The target was human UPF0538 protein C2orf76: MAPGEVTITVRLIRSFEHRNFKPVVYHGVNLDQTVKEFIVFLKQDIPLRTNLPPPFRNYKYDALKIIHQAHKSKTNELVLSLEDDERLLLKEDSTLKAAGIASETEIAFFCEEDYKNYKANPISSW

The starting antibody Fv, numbered sequentially along its heavy (H:) and light (L:) chains, was: VH: QVQLVQSGAEVKKPGASVKVSCKASGYSFFVFVMHWVRQAPGQGLEWMGYIFAGYGITKYNEKFRGKATMTSDTSASTAYMELSSLRSDDTAVYYCARYDDEGIDFDYWGQGTTVTVSS VL: DIVMTQSPSTLSASVGDRVTITCKASQDVYHSFAWYQQKPGKAPKLLISDASKLESGVPSRFSGSGSGTEFTLTISSLQPDDFATYFCQQTYNVPFTFGQGTKLEIK

Co-folded model of the target and the binder:
């Protein structure tokens, strides 16, 4: 592994309500790139991954949020926390480093509109 | 304004090699995948593979493995494709192409580079 | 490899005609499918993505339909600028494959 490269896990989330997610591991991630640049990279890479099911390859991901710091908390919960958006949602103009991404960080990649809709009504309408 | 400008036409003898360039402008070159597509005279389109310059990833259509080598120079925002051991059936127009922001369709194409292989 | 089969290979039509071009995939490609137009000496131009999504700047007389293994490009009222070769493409799995083309000629 070259100096300055990190390995991170990107958790693709198609449905918060149904816990429809799939992790993808990225090696050699340069932390000096911006969040916006990393989102563009993910949007280019995900459709090319033939080992991902088609629903995950074609979904409209546009936002990143930190799920866990590698050493901070353990949970059986595989779903994104609905709290701390101000701290944990990645701002597009920040570098990955400035946004708090480090080796072994897990980040969620999802549709922001679906996230907002879920937060507004997380349990209601069956 | 995304632009892909390719090198000029090439005429080669069998057994030679050729290196086609594709200079990109109007976007961040190293975060987008560059694809190569060929079209033999009177024929359809064939996807040859891609290069992901920022991450050093290449993927080849198996038909062109060993024939084509895709490289890039990120400082020059330029993708290259080298064809080795040229044969007459390598005569074609070679295009570079880029997916759109969503990564599923070829929105941007170079003008094409004609490679002619003749004895 | 997923084989894409277009029909017809050549289509003769007059300005004002409604024309239909079909493309069959050898396996399910869901909606991961595109149509391109190519004029002589020019690179292909994307017309339709996701089987039915009309690209910006493409005239509304073009439409795409279908999913799975069978797809259709329709031009509702043919214009002089529409005489070209049309290619389908699956974008479901590598290698991404194209149909062999349909040449649309003036009658």
């Amino acid at each position: 592994m070259a100096p300055g490269e990190v390995t991170i896990t990107v958790r693709l989330i198609r449905s918060f309500e149904h816990r429809n997610f799939k992790p993808v591991v990225y090696h050699g991630v340069n932390l000096d790139q911006t969040v916006k640049e990393f989102i563009v990279f993910l949007k280019q890479d995900i459709p090319l991954r033939t080992n991902l099911p088609p629903p995950f390859r074609n979904y409209k991901y546009d936002a990143l949020k930190i799920i866990h710091q590698a050493h901070k908390s353990k949970t059986n919960e595989l779903v994104l926390s609905l709290e701390d958006d101000e701290r944990l949602l990645l701002k597009e103009d920040s570098t990955l480093k400035a946004a708090g991404i480090a080796s072994e960080t897990e980040i969620a990649f999802f549709c922001e509109e679906d996230y907002k809709n879920y937060k507004a009504n997380p349990i209601s309408s069956w | 304004q995304v632009q892909l400008v390719q090198s000029g036409a090439e005429v080669k003898k069998p057994g030679a090699s050729v290196k086609v360039s594709c200079k990109a402008s109007g976007y961040s070159f190293f975060v987008f995948v560059m694809h190569w597509v060929r079209q033999a005279p009177g024929q359809g389109l064939e996807w040859m593979g891609y290069i992901f310059a920022g991450y050093g990833i290449t993927k080849y259509n198996e038909k062109f493995r060993g024939k084509a080598t895709m490289t890039s120079d990120t400082s020059a925002s330029t993708a290259y494709m080298e064809l080795s051991s040229l044969r007459s059936d390598d005569t074609a127009v070679y295009y570079c192409a880029r997916y759109d922001d969503e990564g599923i369709d070829f929105d941007y194409w170079g003008q094409g580079t004609t490679v002619t292989v003749s004895s | 490899d997923i084989v894409m089969t277009q029909s017809p290979s050549t289509l003769s039509a007059s300005v004002g005609d409604r024309v239909t071009i079909t493309c069959k995939a050898s396996q399910d490609v869901y909606h991961s499918f595109a149509w391109y137009q190519q004029k002589p000496g020019k690179a292909p131009k994307l017309l339709i993505s996701d089987a039915s999504k009309l690209e910006s700047g493409v005239p509304s007389r073009f439409s795409g339909s279908g999913s799975g293994t069978e797809f259709t490009l329709t031009i509702s009222s043919l214009q002089p600028d529409d005489f070209a070769t049309y290619f389908c493409q699956q974008t479901y799995n590598v290698p991404f494959t194209f149909g062999q083309g349909t040449k649309l000629e003036i009658k």

Every structure and effect on binding described here was computed, not measured.

The first mutant combined H:S28T, H:V33I, L:N93D and L:V94L. The starting design, the initial reference, had no reliable pose, so the old contacts were unknown. Predicted binding showed a gain, and the mutant became the reference. H:I33 in CDR-H1 lay against target Q44 and formed a backbone hydrogen bond with it, while the other new residues only grazed the target. The larger isoleucine may have helped seat the loop, but its effect was not isolated.

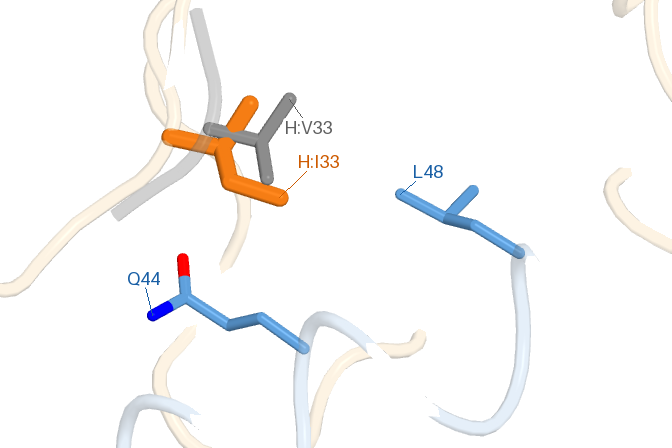
H:V33I near target Q44 and L48, with the old side chain gray, the new one orange and target residues blue. Only one of the repeated predictions is pictured each time, with dashes for its possible hydrogen bonds; the text goes by what most predictions agree on, which may be fewer bonds.

Next came H:F52I, H:Y55I and H:G103Q. In CDR-H2, H:F52 had rested on target F41 and Q44, while H:Y55 touched F41 and hydrogen-bonded to Q33. H:G103 had skimmed target K43, Q44 and P47. The set was predicted to be highly detrimental to binding and was dropped. No dependable pose remained, perhaps because F41 lost its aromatic partners or because glutamine crowded CDR-H3.

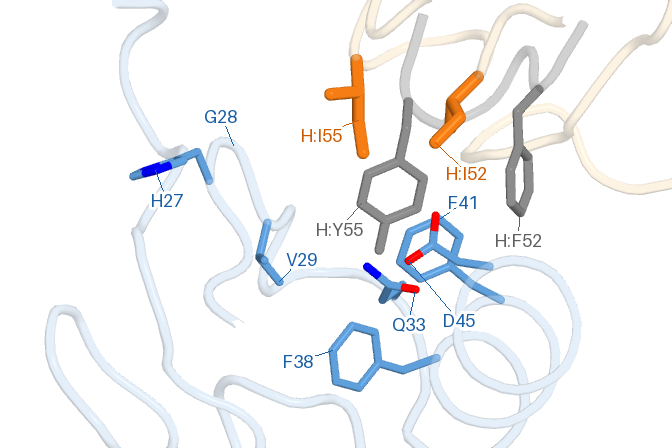
H:Y55I and H:F52I, with target residues including Q33, F41 and D45.

H:G54Q replaced a CDR-H2 glycine that had no lasting target contact. Once it was made, the modelled interaction was undermined, and the reference stayed. The antibody could no longer be placed with confidence. Lost contacts did not explain this, though glycine's flexibility may have mattered in this background.

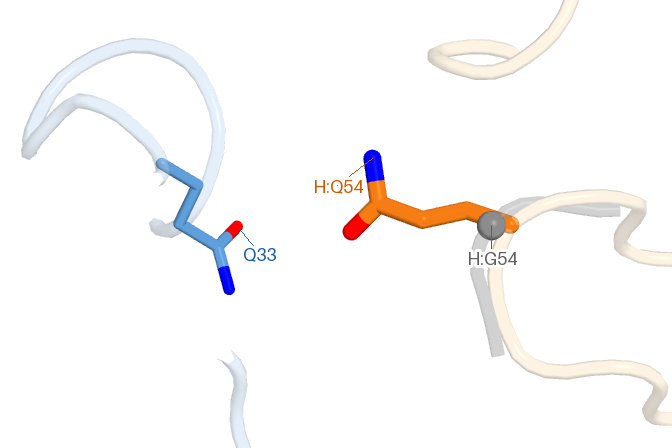
H:G54Q beside target Q33.

H:F30T and H:Y55F altered a CDR-H1 residue that brushed target E37 and the tyrosine that met Q33 and F41. With both applied, predicted binding was greatly reduced, and neither was kept. The pose became uncertain. Phenylalanine lacks the hydroxyl that probably bonded to Q33, but either mutation could have been responsible.

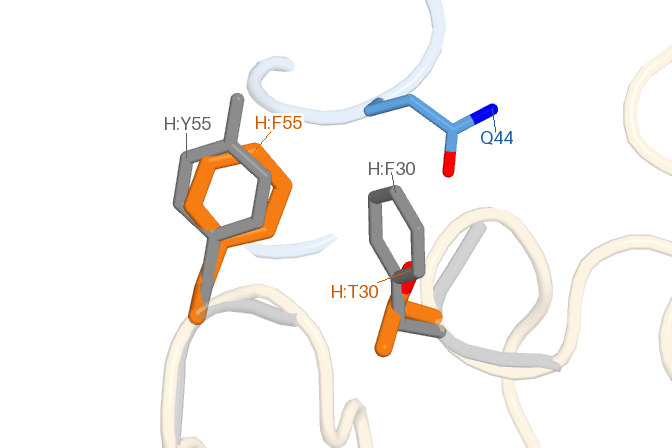
H:Y55F and H:F30T with target Q44, the old binder superposed on the new pose.

H:G54Q was then combined with H:Y99P and L:F96W. The glycine had no regular partner, H:Y99 in CDR-H3 had covered target Q44 and L48, and L:F96 in CDR-L3 had also met L48. Against the reference, computed binding was stronger, and all three were carried forward. H:P99 retained Q44, L:W96 retained L48, and H:Q54 found no partner. L:Y30 and L:Y92 lost their packing on target P54 and R57, respectively. The contacts did not explain the gain, but a mutation unfavorable alone had been accommodated in a new context.

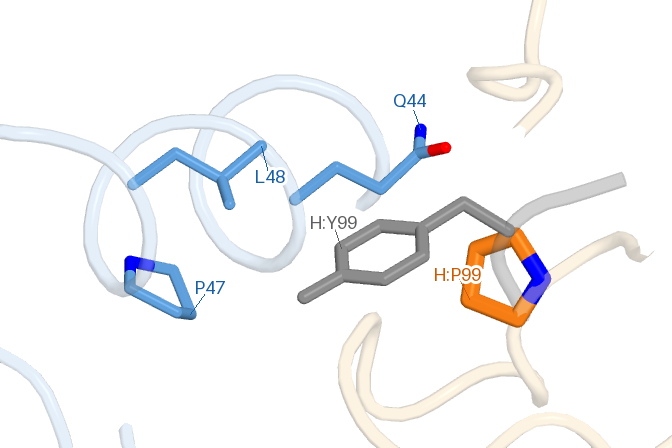
H:Y99P near target Q44, P47 and L48.

The next mutant paired H:Y55F with L:S52D. The tyrosine by then only packed against target F41, and the CDR-L2 serine had no consistent contact. The computed verdict on binding was steady, so the reference stood. H:F55 still met F41, and L:D52 remained unengaged. The hydroxyl appeared dispensable in this pose.

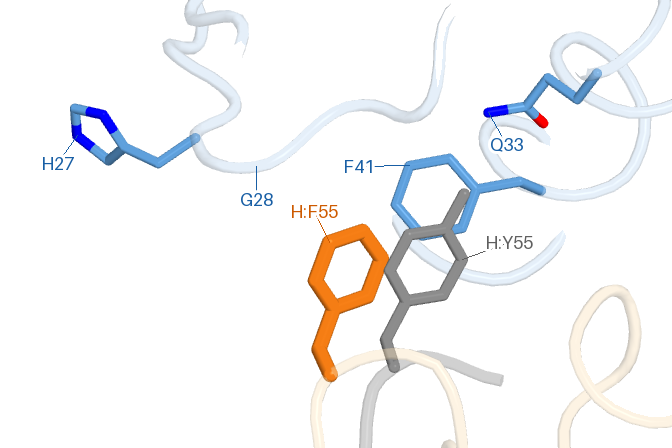
H:Y55F among target H27, G28, Q33 and F41.

L:Y30E changed a CDR-L1 residue that no longer engaged the target. When binding was modelled, the result was a slight gain, and this mutant became the reference. The glutamate made no persistent contact either, leaving the benefit without a direct explanation.

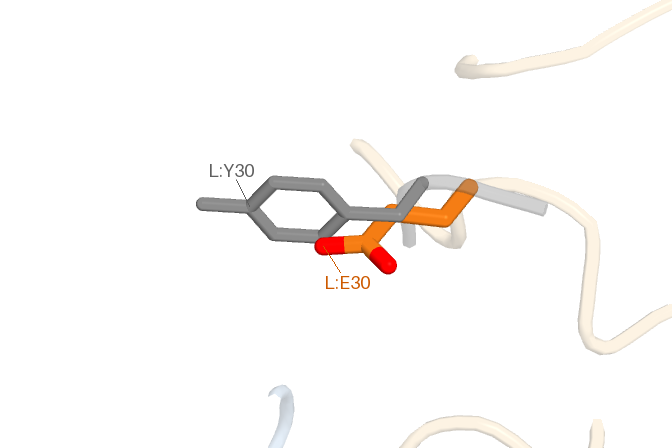
L:Y30E, with no target residue close enough to draw.

H:V31N and H:D101E followed. H:V31 had touched target V40 and made a backbone hydrogen bond to Q44, while H:D101 just reached K43. The pair was predicted to be neutral for binding and was not retained. H:N31 kept the backbone bond and traded V40 for a hydrogen bond to target E37. H:E101 formed a salt bridge with target K36, and H:E102 settled against K43. These additions may merely have offset the lost packing and the cost of shedding water.

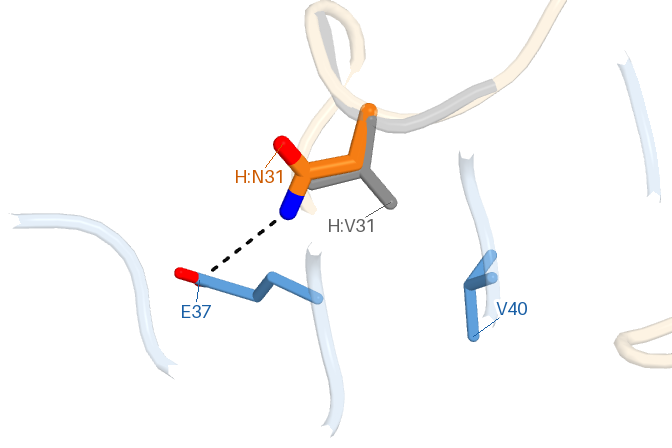
H:V31N beside target E37 and V40.

Another mutant carried H:F32Y, H:H35I, H:Y55W and L:Y92L. H:F32 had contacted target V40 and Q44, H:H35 nothing consistently, and H:Y55 target F41. L:Y92 had lain on target P54, with a backbone hydrogen bond to N58. Once these were made, the predicted interaction was probably weakened, and the reference was kept. The pose shifted: H:W55 spread onto target Y26 through V29, and CDR-H1 gained contacts with Q33 and E37. However, L:L92 left P54, and H:I33, H:I104 and L:L94 lost their packing on target Q44, P47 and L48, respectively. Gains at the edge seemingly failed to repay losses nearer the center.

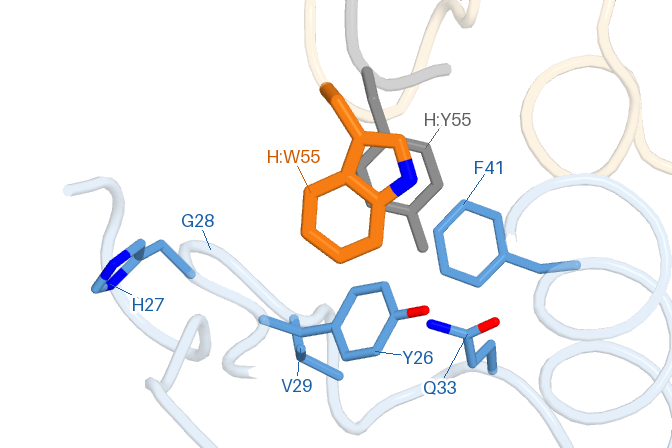
H:Y55W with target Y26 through V29, Q33 and F41.

H:F52T, L:S52D and L:Y92F were tried together. H:F52 had touched target F41, L:S52 had no stable partner, and L:Y92 had engaged target P54 and N58. With these applied, predicted binding was enhanced, giving a new reference. H:T52 kept F41, H:I33 gained F41 and D45, and H:F30 reached Q33. L:F92 lay against P54 and N58 with a backbone hydrogen bond to R57, while L:D52 stayed free. The smaller threonine may have let CDR-H1 approach, although the light chain could also have contributed.

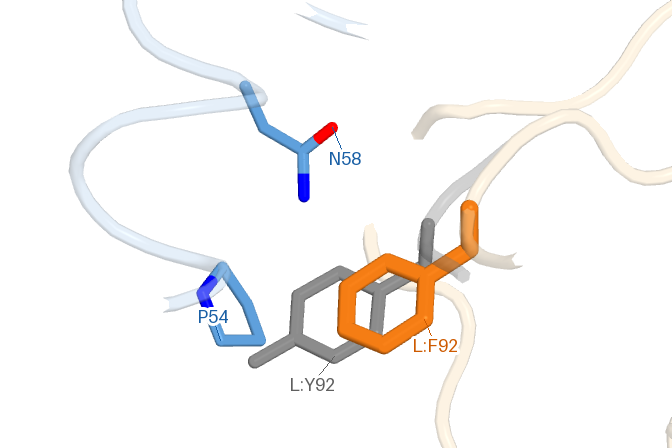
L:Y92F beside target P54 and N58.

H:T52M then replaced the threonine resting on target F41. Compared with the reference, modelled binding was weaker, so threonine stayed. Methionine reached both F41 and D45, but H:I33 lost those same target residues and H:F30 lost Q33. Those contacts had also been absent with phenylalanine here, suggesting that bulk at this position kept CDR-H1 from settling.

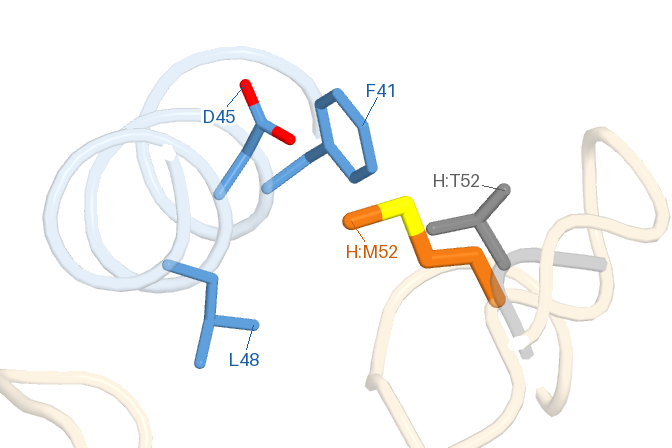
H:T52M near target F41, D45 and L48.

H:Y55F was next paired with L:S32L. The tyrosine now lay across target H27, G28, V29 and F41, and the CDR-L1 serine grazed N58. The computed verdict was improved binding, and both were adopted. H:F55 added target Y26, and L:L32 packed against N58. Extra nonpolar contact at either site plausibly helped, but the two effects were not separated.

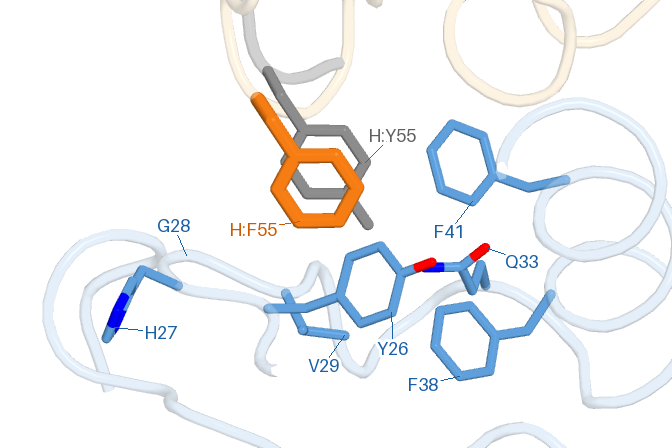
H:Y55F with target residues including Y26 through V29 and F41.

H:F30T by itself removed a ring that lay against target N30 and Q33. Predicted binding was on a par with the reference, which was retained. Threonine only brushed target F41. The hydrogen bonds from H:T28 to target E37 and from H:Q54 to the N30 backbone disappeared. Target K60 lost its salt bridge with L:D50 and sat near the like-charged L:K53. The contacts did not explain why this cost so little.

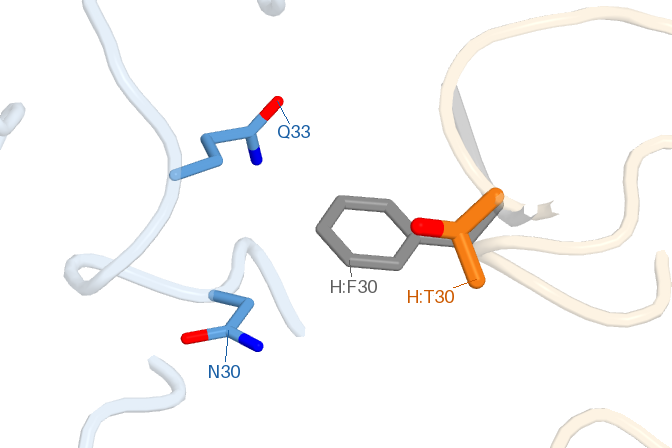
H:F30T beside target N30 and Q33.

H:F30T was also combined with L:V29I, L:L32G and L:D93N. H:F30 had met target N30 and Q33, L:V29 had no regular contact, L:L32 had touched target N58, and L:D93 had formed a salt bridge with R57. With all four applied, predicted binding was maintained, and the reference was unchanged. H:T30 again skimmed F41, and the same heavy-chain hydrogen bonds vanished. L:I29 and L:G32 were unengaged, but L:F92 took up N58 and L:N93 hydrogen-bonded to R57, which may have compensated.

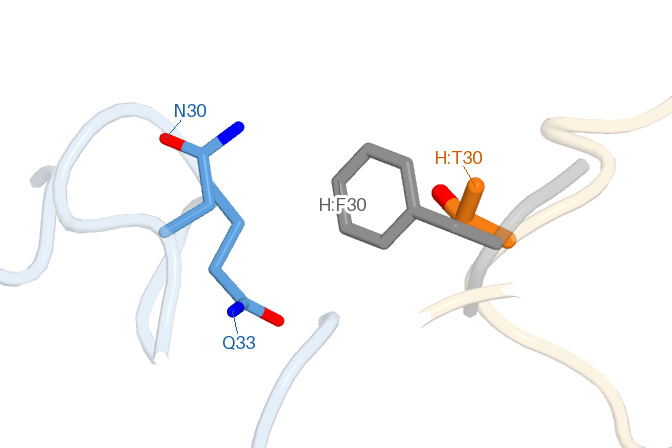
H:F30T in the combined mutant, with target N30 and Q33.

The best design overall was the reference established by H:Y55F and L:S32L, predicted to bind far better than the start: VH: QVQLVQSGAEVKKPGASVKVSCKASGYTFFVFIMHWVRQAPGQGLEWMGYITAQFGITKYNEKFRGKATMTSDTSASTAYMELSSLRSDDTAVYYCARPDDEGIDFDYWGQGTTVTVSS VL: DIVMTQSPSTLSASVGDRVTITCKASQDVEHLFAWYQQKPGKAPKLLISDADKLESGVPSRFSGSGSGTEFTLTISSLQPDDFATYFCQQTFDLPWTFGQGTKLEIK

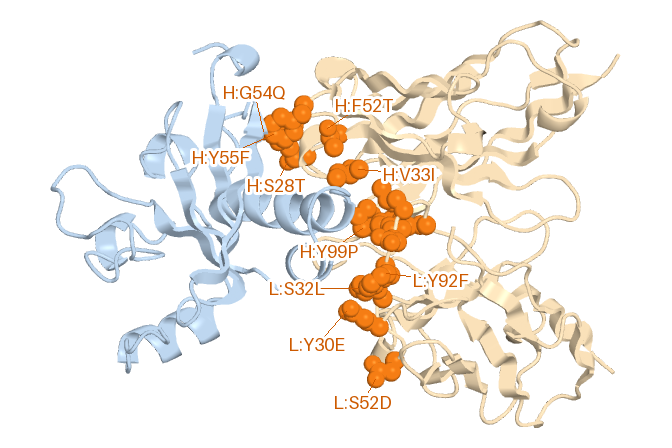
The final complex, with the target pale blue, the binder pale orange and side chains that differ from the start as orange spheres.

The predictions favored a binder that covered the target's helical V40, F41, Q44 and L48 with largely nonpolar side chains. H:V31, H:F32 and H:I33 formed this core, with backbone hydrogen bonds to Q44, supported by H:P99, L:L94 and L:W96. The favored combinations placed a compact threonine at H:52, a phenyl ring at H:55 between target F41 and Y26 through V29, and another at L:92 on target P54. Acidic H:E102, L:D93 and L:D50 complemented target K43, R57 and K60, although the latter two salt bridges appeared expendable, as did the contacts of H:F30 and L:L32.

The predictions disfavored methionine at H:52, glutamine at H:54 without its accompanying mutations, and the combinations that stripped both rings from H:52 and H:55 or changed H:30 and H:55 together. Reaching for peripheral contacts at the expense of packing on target Q44, P47 and L48 was probably unfavorable too.